Scientist: How does a binder grip loops that mix greasy side chains, exposed backbone and acidic groups? That is the surface on our target, a T9SS type A sorting domain-containing protein from a Rhodothermales bacterium.

Target: MPVRTLALVCLVVLASCDTADLQNDFLEEARRAPSGVTVTNANGAIISVDDDDWRTAPLFTGKVIVEPAYPNPVSGGLVTLPIRILQFDDVTGGLFVRAFNGSNQLITLAEALDTSSPGVYTISINPGLLSAVGLHRLFLQDFLGEIVSYGDLRIE

Starting nanobody, numbered sequentially like the target: QVQLVESGGGLVQAGGTLKLSCAASGSISSFQLLAWYRQAPGKQRELVASILSGGRTLYADSVKGRFTISKDNAENTLYLRMNSLKPEDTAVYYCKAKRRVGASYENYWGQGTQVTVSS

A model of the two together, with the target as the first chain:
């Protein structure tokens, strides 16, 4: 019975320790090419969903909820990324929206620095900083560059 | 375990200056975030200023231009110089340190030091 008991204990331990493994799997998915967008209108109404977009990374589960960016696609103007921080100190050091530009450099598009309190935050993103139409993966990152969420933005 | 101990608080008149210190029992160079927070009676604790790894500093809008965060790695001490103090700055001030160790974040808080600004 030690193998069955050990397997049960390993499953429980793996579930408890899986945050690091799940986070690494999330990062591998985040690093893949953009695949599609959650389509939203200028008021934030969801028209269609891409299930990959704006999921919360395992390391931040129960701490941060990200809503779909809007409008998406965007044709001139700013994009709003709504974020809910659930408890005090769930996010320290700010939140940063980053994307790769045409020279494959990771650039900062927007920041929210006062994130220590729970509440609803909106980050205003200027897609013009990317200087290119098409499909772009945006990363929401913490102060260490750890990916909190990702989603795809279509610039038209 | 790292212990953080704040000092330098006290009573000061509006317009005055204070310098807070936060002494660490271990190396502060291992932390990717060092920060000062404050909590006024009946309010939530709020960020005042932080230093990130790489040296970038961040300030709450209410203190920009008046407060300066700094550190001394050799002395393992974090500082907050507070100029042009206002009664609204009255609070308990807390030192915080945060680092990533493996797959986990470690968070350390000091016990706090009282700052009282009289009008």
């Amino acid at each position: 019975m030690p193998v069955r008991t050990l397997a049960l204990v390993c499953l429980v331990v793996l579930a408890s320790c899986d945050t690091a493994d799940l986070q690494n799997d999330f990062l591998e998915e985040a690093r893949r090419a953009p695949s599609g967008v959650t389509v939203t209108n200028a008021n934030g109404a969801i028209i269609s969903v891409d299930d990959d977009d704006w999921r919360t990374a395992p390391l931040f589960t129960g701490k941060v909820i990200v809503e779909p960016a809007y409008p998406n696609p965007v044709s001139g103007g700013l994009v709003t990324l709504p974020i809910r921080i659930l408890q005090f100190d769930d996010v320290t050091g700010g939140l940063f929206v980053r994307a790769f530009n045409g020279s494959n450099q990771l650039i900062t598009l927007a920041e929210a620095l006062d994130t220590s309190s729970p509440g609803v935050y909106t980050i205003s993103i200027n897609p013009g900083l990317l200087s290119a139409v098409g499909l772009h993966r945006l990363f929401l990152q913490d102060f260490l560059g750890e990916i909190v969420s990702y989603g795809d933005l279509r610039i038209e | 375990q790292v212990q953080l101990v704040e000092s330098g608080g006290g009573l000061v008149q509006a317009g005055g200056t204070l310098k807070l210190s936060c002494a660490a029992s271990g190396s502060i160079s291992s932390f990717q975030l060092l920060a000062w927070y404050r909590q006024a009676p009946g309010k939530q604790r709020e960020l005042v200023a932080s230093i990130l790894s790489g040296g970038r500093t961040l300030y709450a809008d209410s203190v920009k231009g008046r407060f300066t965060i700094s550190k001394d790695n050799a002395e393992n001490t974090l500082y907050l110089r507070m100029n042009s103090l206002k009664p609204e700055d009255t609070a308990v001030y807390y030192c915080k340190a945060k680092r990533r160790v493996g797959a986990s974040y470690e968070n350390y808080w000091g016990q706090g030091t009282q700052v009282t600004v009289s009008s």

Colleague: It has to cover hydrophobic patches without stranding polar groups. All structures and binding outcomes here are computed predictions, not measurements.

Scientist: Mutations are always in the nanobody. What about leucine 58 to isoleucine in CDR2, with alanine 103 to isoleucine in CDR3? Leu58 touches target Gly93 and Leu113, and Ala103 touches target Ala20.

Colleague: The modelled interaction gets stronger, so both stay. Ile58 keeps only Leu113, while Ile103 adds target Thr19. That extra coverage may help, though the mutations' effects can't be separated.

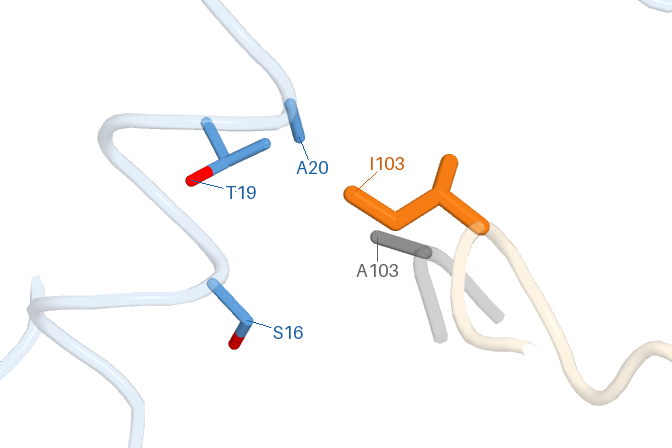
Alanine 103 to isoleucine near target Thr19 and Ala20, with the old side chain gray, the new orange and target residues blue. Here and below, any dashes link polar atoms that lie close in one sampled model; the text counts only contacts that most of the models share.

Scientist: Next, glutamine 32 to phenylalanine in CDR1, and isoleucine 103 to phenylalanine? Gln32 lies against target Phe143 and Leu144, Ile103 against Thr19 and Ala20.

Colleague: That design is far less likely to bind, by the model, and is dropped. No reliable arrangement emerges, so crowding by the rings is only a guess.

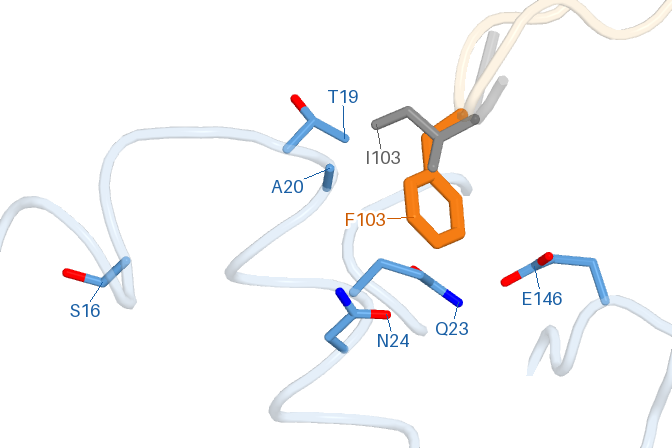
Isoleucine 103 to phenylalanine near target Thr19, Ala20 and Gln23.

Scientist: And isoleucine 58 to tyrosine with lysine 98 to leucine in CDR3? They contact target Leu113 and Phe143, respectively.

Colleague: It is predicted to bind more tightly and becomes the best design so far. Tyr58 extends to target Asp114, Leu98 covers Thr92 and Phe143, and nanobody Lys96 gains a hydrogen bond to Thr92. Leucine plausibly suits that greasy patch better than a charge does.

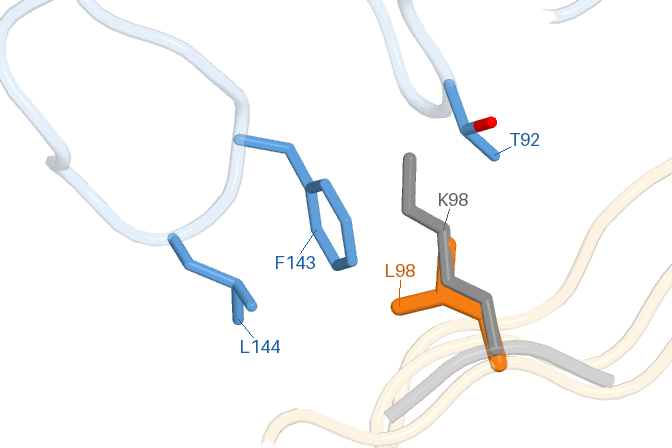
Lysine 98 to leucine beside target Thr92, Phe143 and Leu144.

Scientist: What about leucine 33 to phenylalanine, leucine 52 to tyrosine and isoleucine 103 to proline? Both leucines touch target Phe143, Leu33 also meets Thr92, and Ile103 now contacts Ala20, Gln23 and Leu59.

Colleague: Together they are expected to enhance affinity, and all three carry forward. Both rings reach target Gly93, and Tyr52 hydrogen-bonds to its backbone. Glycine leaves room for a ring to approach, which may explain the gain. Pro103 has no persistent contact.

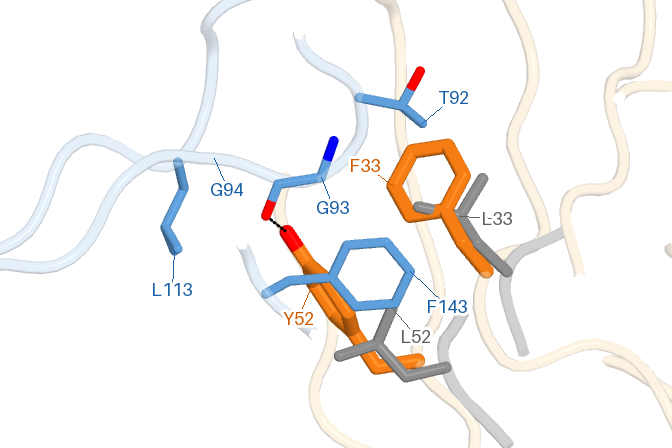
Leucine 33 to phenylalanine and leucine 52 to tyrosine around target Thr92, Gly93 and Phe143.

Scientist: Suppose we take phenylalanine 33 to leucine and arginine 100 to phenylalanine. Phe33 covers target Thr92, Gly93 and Phe143; Arg100 touches Leu144 and forms a salt bridge with Glu146.

Colleague: The modelled interaction gets much weaker, so neither stays. The model can't place this nanobody with confidence. Less ring packing or the missing positive charge could be responsible.

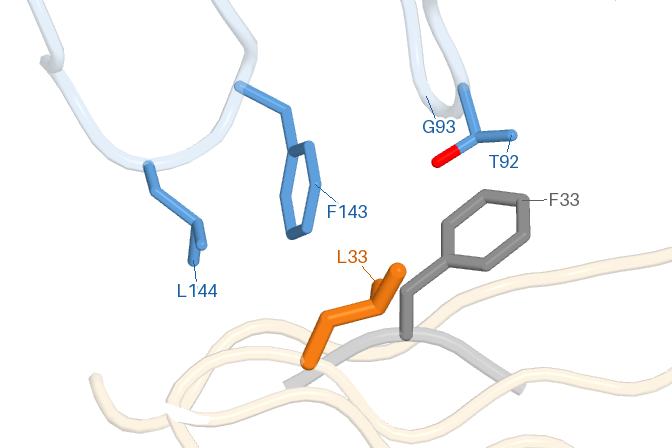
Phenylalanine 33 to leucine near target Thr92, Gly93 and Phe143.

Scientist: How about tyrosine 52 to arginine and tyrosine 105 to arginine? Tyr52 has its Gly93 bond and Phe143 contact, while Tyr105 hydrogen-bonds to target Asp142.

Colleague: The pair is predicted to bind more weakly and is set aside. Arg52 keeps the backbone bond but loses Phe143. Arg105 pairs with Asp142 and touches Leu144, while nanobody Arg100 trades its Glu146 bridge for a bond to Leu144's backbone. The new salt bridge apparently doesn't repay the losses.

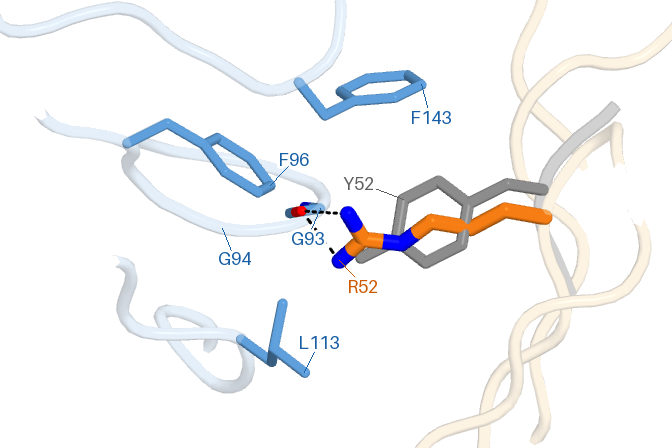
Tyrosine 52 to arginine near target Gly93 and Phe143.

Scientist: Then phenylalanine 33 to leucine, tyrosine 52 to isoleucine and tyrosine 58 to leucine? Those rings span target Thr92, Gly93, Phe143, Leu113 and Asp114.

Colleague: Expected affinity falls sharply, so the rings stay. The replacements still reach Thr92, Phe143 and Leu113, but lose Gly93 and Asp114. Hydrophobicity alone seems insufficient without the rings' reach and the backbone bond.

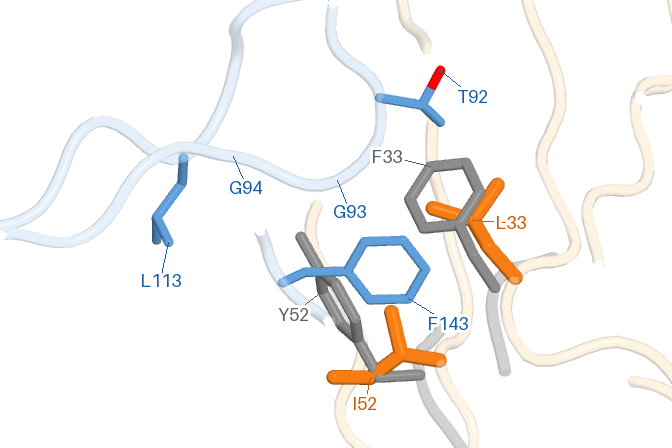
Phenylalanine 33 to leucine and tyrosine 52 to isoleucine around target Gly93 and Phe143.

Scientist: What of tyrosine 52 to valine with tyrosine 105 to phenylalanine? The tyrosines bond to target Gly93 and Asp142.

Colleague: By the model, binding is much less likely, and the tyrosines remain. Val52 touches only target Phe143, and Phe105 only Leu144. Removing both hydroxyls probably costs more than a new bond from nanobody Asn107 to target Asp89 returns.

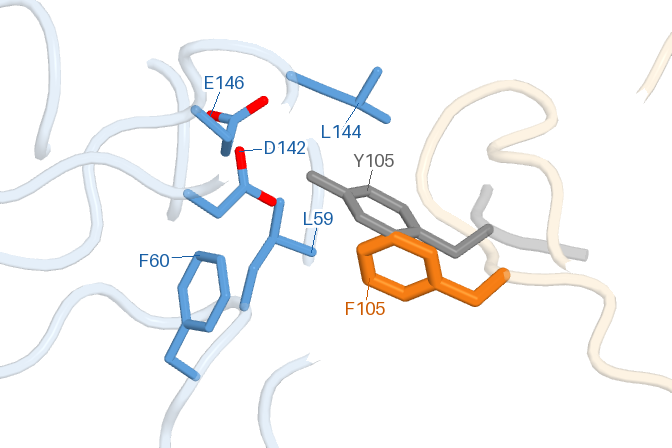
Tyrosine 105 to phenylalanine near target Asp142 and Leu144.

Scientist: And lysine 96 to histidine with tyrosine 105 to histidine? Lys96 has a salt bridge with target Asp89 and a bond to Thr92; Tyr105 bonds to Asp142.

Colleague: Predicted binding is far weaker, so both are discarded. His96 keeps Thr92 but loses the bridge, and His105 touches Leu144 instead of Asp142. Histidine, shorter and mostly neutral, seems a poor substitute beside these acids, despite new framework contacts.

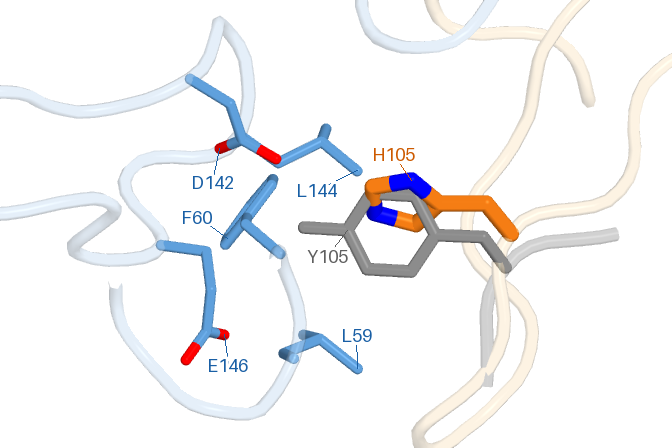
Tyrosine 105 to histidine beside target Asp142 and Leu144.

Scientist: What if tyrosine 105 to histidine accompanies tyrosine 52 to leucine? Again, the original partners include target Asp142 and Gly93.

Colleague: This is expected to reduce affinity greatly, and neither is kept. Leu52 meets only target Phe143, and His105 only Leu144. The same two hydrogen bonds vanish as with valine and phenylalanine, suggesting that at least one matters.

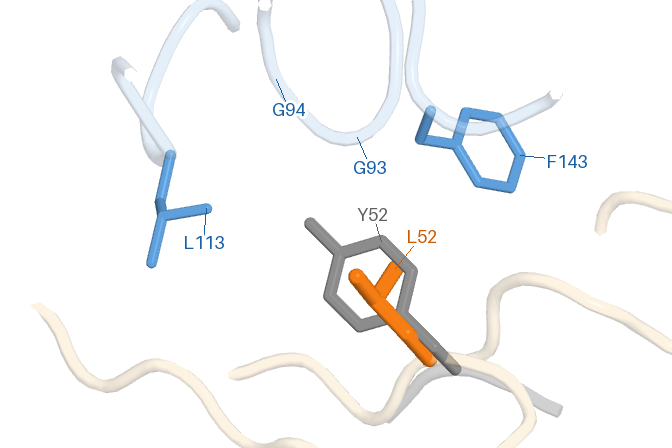
Tyrosine 52 to leucine near target Gly93 and Phe143.

Scientist: Take lysine 96 to glutamine and arginine 100 to asparagine. The originals pair with target Asp89 and Glu146.

Colleague: The modelled interaction weakens greatly, so the charges stay. Gln96 hydrogen-bonds to Asp89 and Asn100 touches Leu144, but both salt bridges go. Neutral amides apparently can't replace that electrostatic attraction.

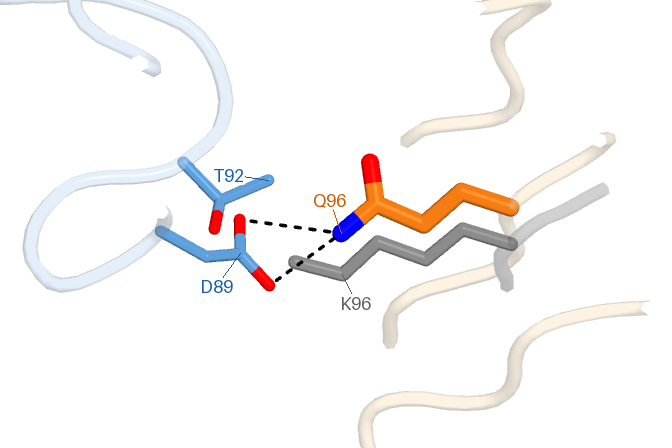
Lysine 96 to glutamine beside target Asp89 and Thr92.

Scientist: How do tyrosine 52 to tryptophan and lysine 96 to methionine fare? Tyr52 contacts target Gly93 and Phe143; Lys96 holds Asp89 and Thr92.

Colleague: That design is far less likely to bind, by the model, and is dropped. Its placement is uncertain, leaving no contacts to interpret. Methionine can't form a salt bridge, and tryptophan may be too bulky.

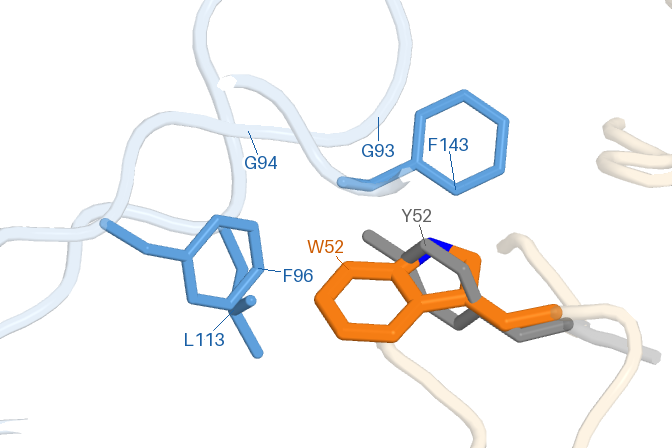
Tyrosine 52 to tryptophan, laid onto the earlier design's pose, near target Gly93 and Phe143.

Scientist: Consider phenylalanine 33 to leucine with tyrosine 58 to aspartate. Phe33 covers target Thr92, Gly93 and Phe143; Tyr58 rests on Leu113 and Asp114.

Colleague: It is predicted to bind much more weakly, so both rings remain. No dependable structure results, though aspartate could be repelled by Asp114.

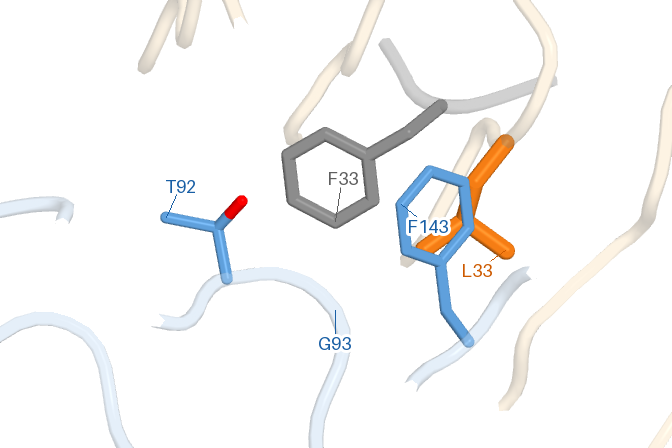
Phenylalanine 33 to leucine beside target Thr92, Gly93 and Phe143.

Scientist: And phenylalanine 33 to lysine with leucine 98 to isoleucine? Both originals touch target Thr92 and Phe143.

Colleague: Expected affinity drops steeply, and neither carries forward. The model settles on no clear complex. Burying a charge against Phe143 could be costly, as could isoleucine's different branching.

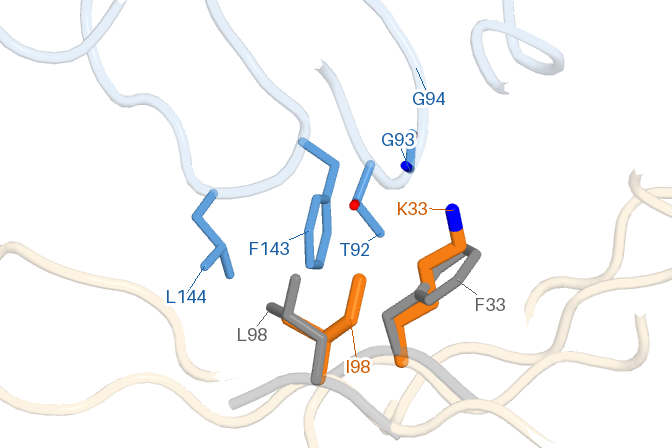
Phenylalanine 33 to lysine and leucine 98 to isoleucine, laid onto the earlier design's pose, near target Thr92 and Phe143.

Scientist: What about phenylalanine 33 to histidine, tyrosine 52 to phenylalanine and tyrosine 58 to asparagine? The first two share target Gly93 and Phe143; the third contacts Leu113 and Asp114.

Colleague: The modelled interaction gets far weaker, and the best design so far stands. There is no trustworthy geometry to explain it. Phenylalanine lacks the hydroxyl for the Gly93 bond, but either accompanying mutation might matter as much.

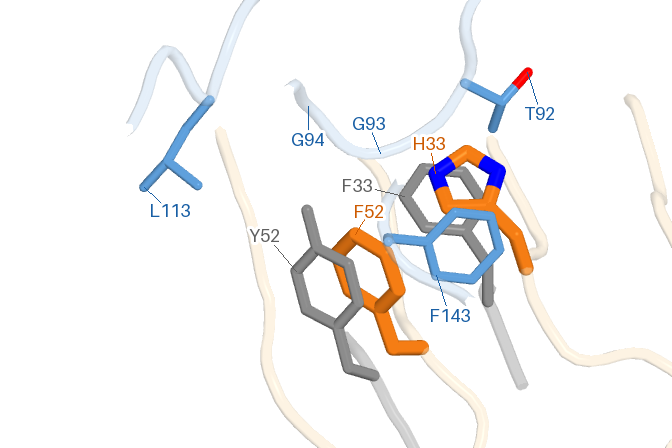
Phenylalanine 33 to histidine and tyrosine 52 to phenylalanine around target Gly93 and Phe143.

Scientist: And arginine 56 to methionine with arginine 100 to histidine? Arg56 bridges to target Glu111 and touches Leu113; Arg100 bridges to Glu146 and touches Leu144.

Colleague: They are expected to reduce affinity, so the arginines stay. Met56 only grazes Leu113, and His100 keeps just Leu144. Losing both salt bridges is the likely cost.

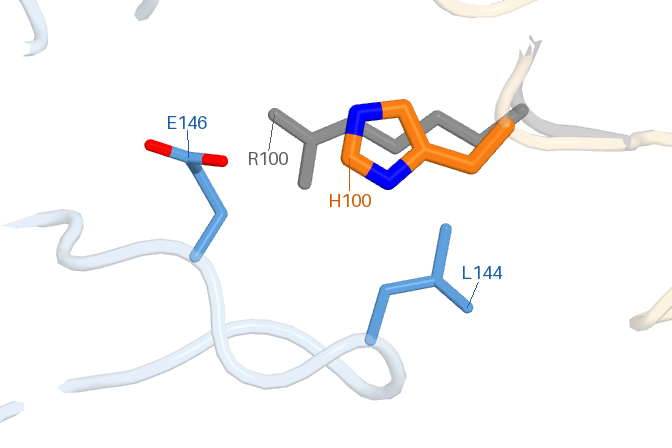
Arginine 100 to histidine near target Leu144 and Glu146.

Scientist: Which design comes out best overall?

Colleague: The one with Phe33, Tyr52, Tyr58, Leu98 and Pro103. It is predicted to bind far more tightly than the start, with a confidently modelled interface.

Its sequence: QVQLVESGGGLVQAGGTLKLSCAASGSISSFQFLAWYRQAPGKQRELVASIYSGGRTYYADSVKGRFTISKDNAENTLYLRMNSLKPEDTAVYYCKALRRVGPSYENYWGQGTQVTVSS

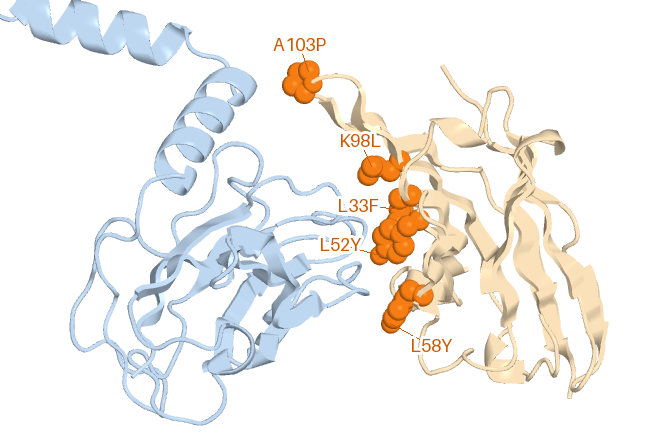
The final complex, target pale blue and nanobody pale orange, with side chains that differ from the start as orange spheres.

Scientist: So what does this target want from a binder?

Colleague: The predictions favor Phe33 and Leu98 over target Thr92 and Phe143, Tyr52 bonding to Gly93's backbone, and Tyr58 across Leu113 and Asp114. Around them, they favor nanobody Arg56, Lys96 and Arg100 facing target Glu111, Asp89 and Glu146, with Tyr105 bonding to Asp142. Framework Tyr37, Arg45 and Trp109 cover target Phe88, though none is varied.

Because the mutations come in groups, individual contributions remain uncertain. Still, the predictions argue against swapping those rings for smaller side chains, removing the tyrosine hydroxyls, neutralizing the salt bridges, or putting a positive charge at 33 or a negative one at 58.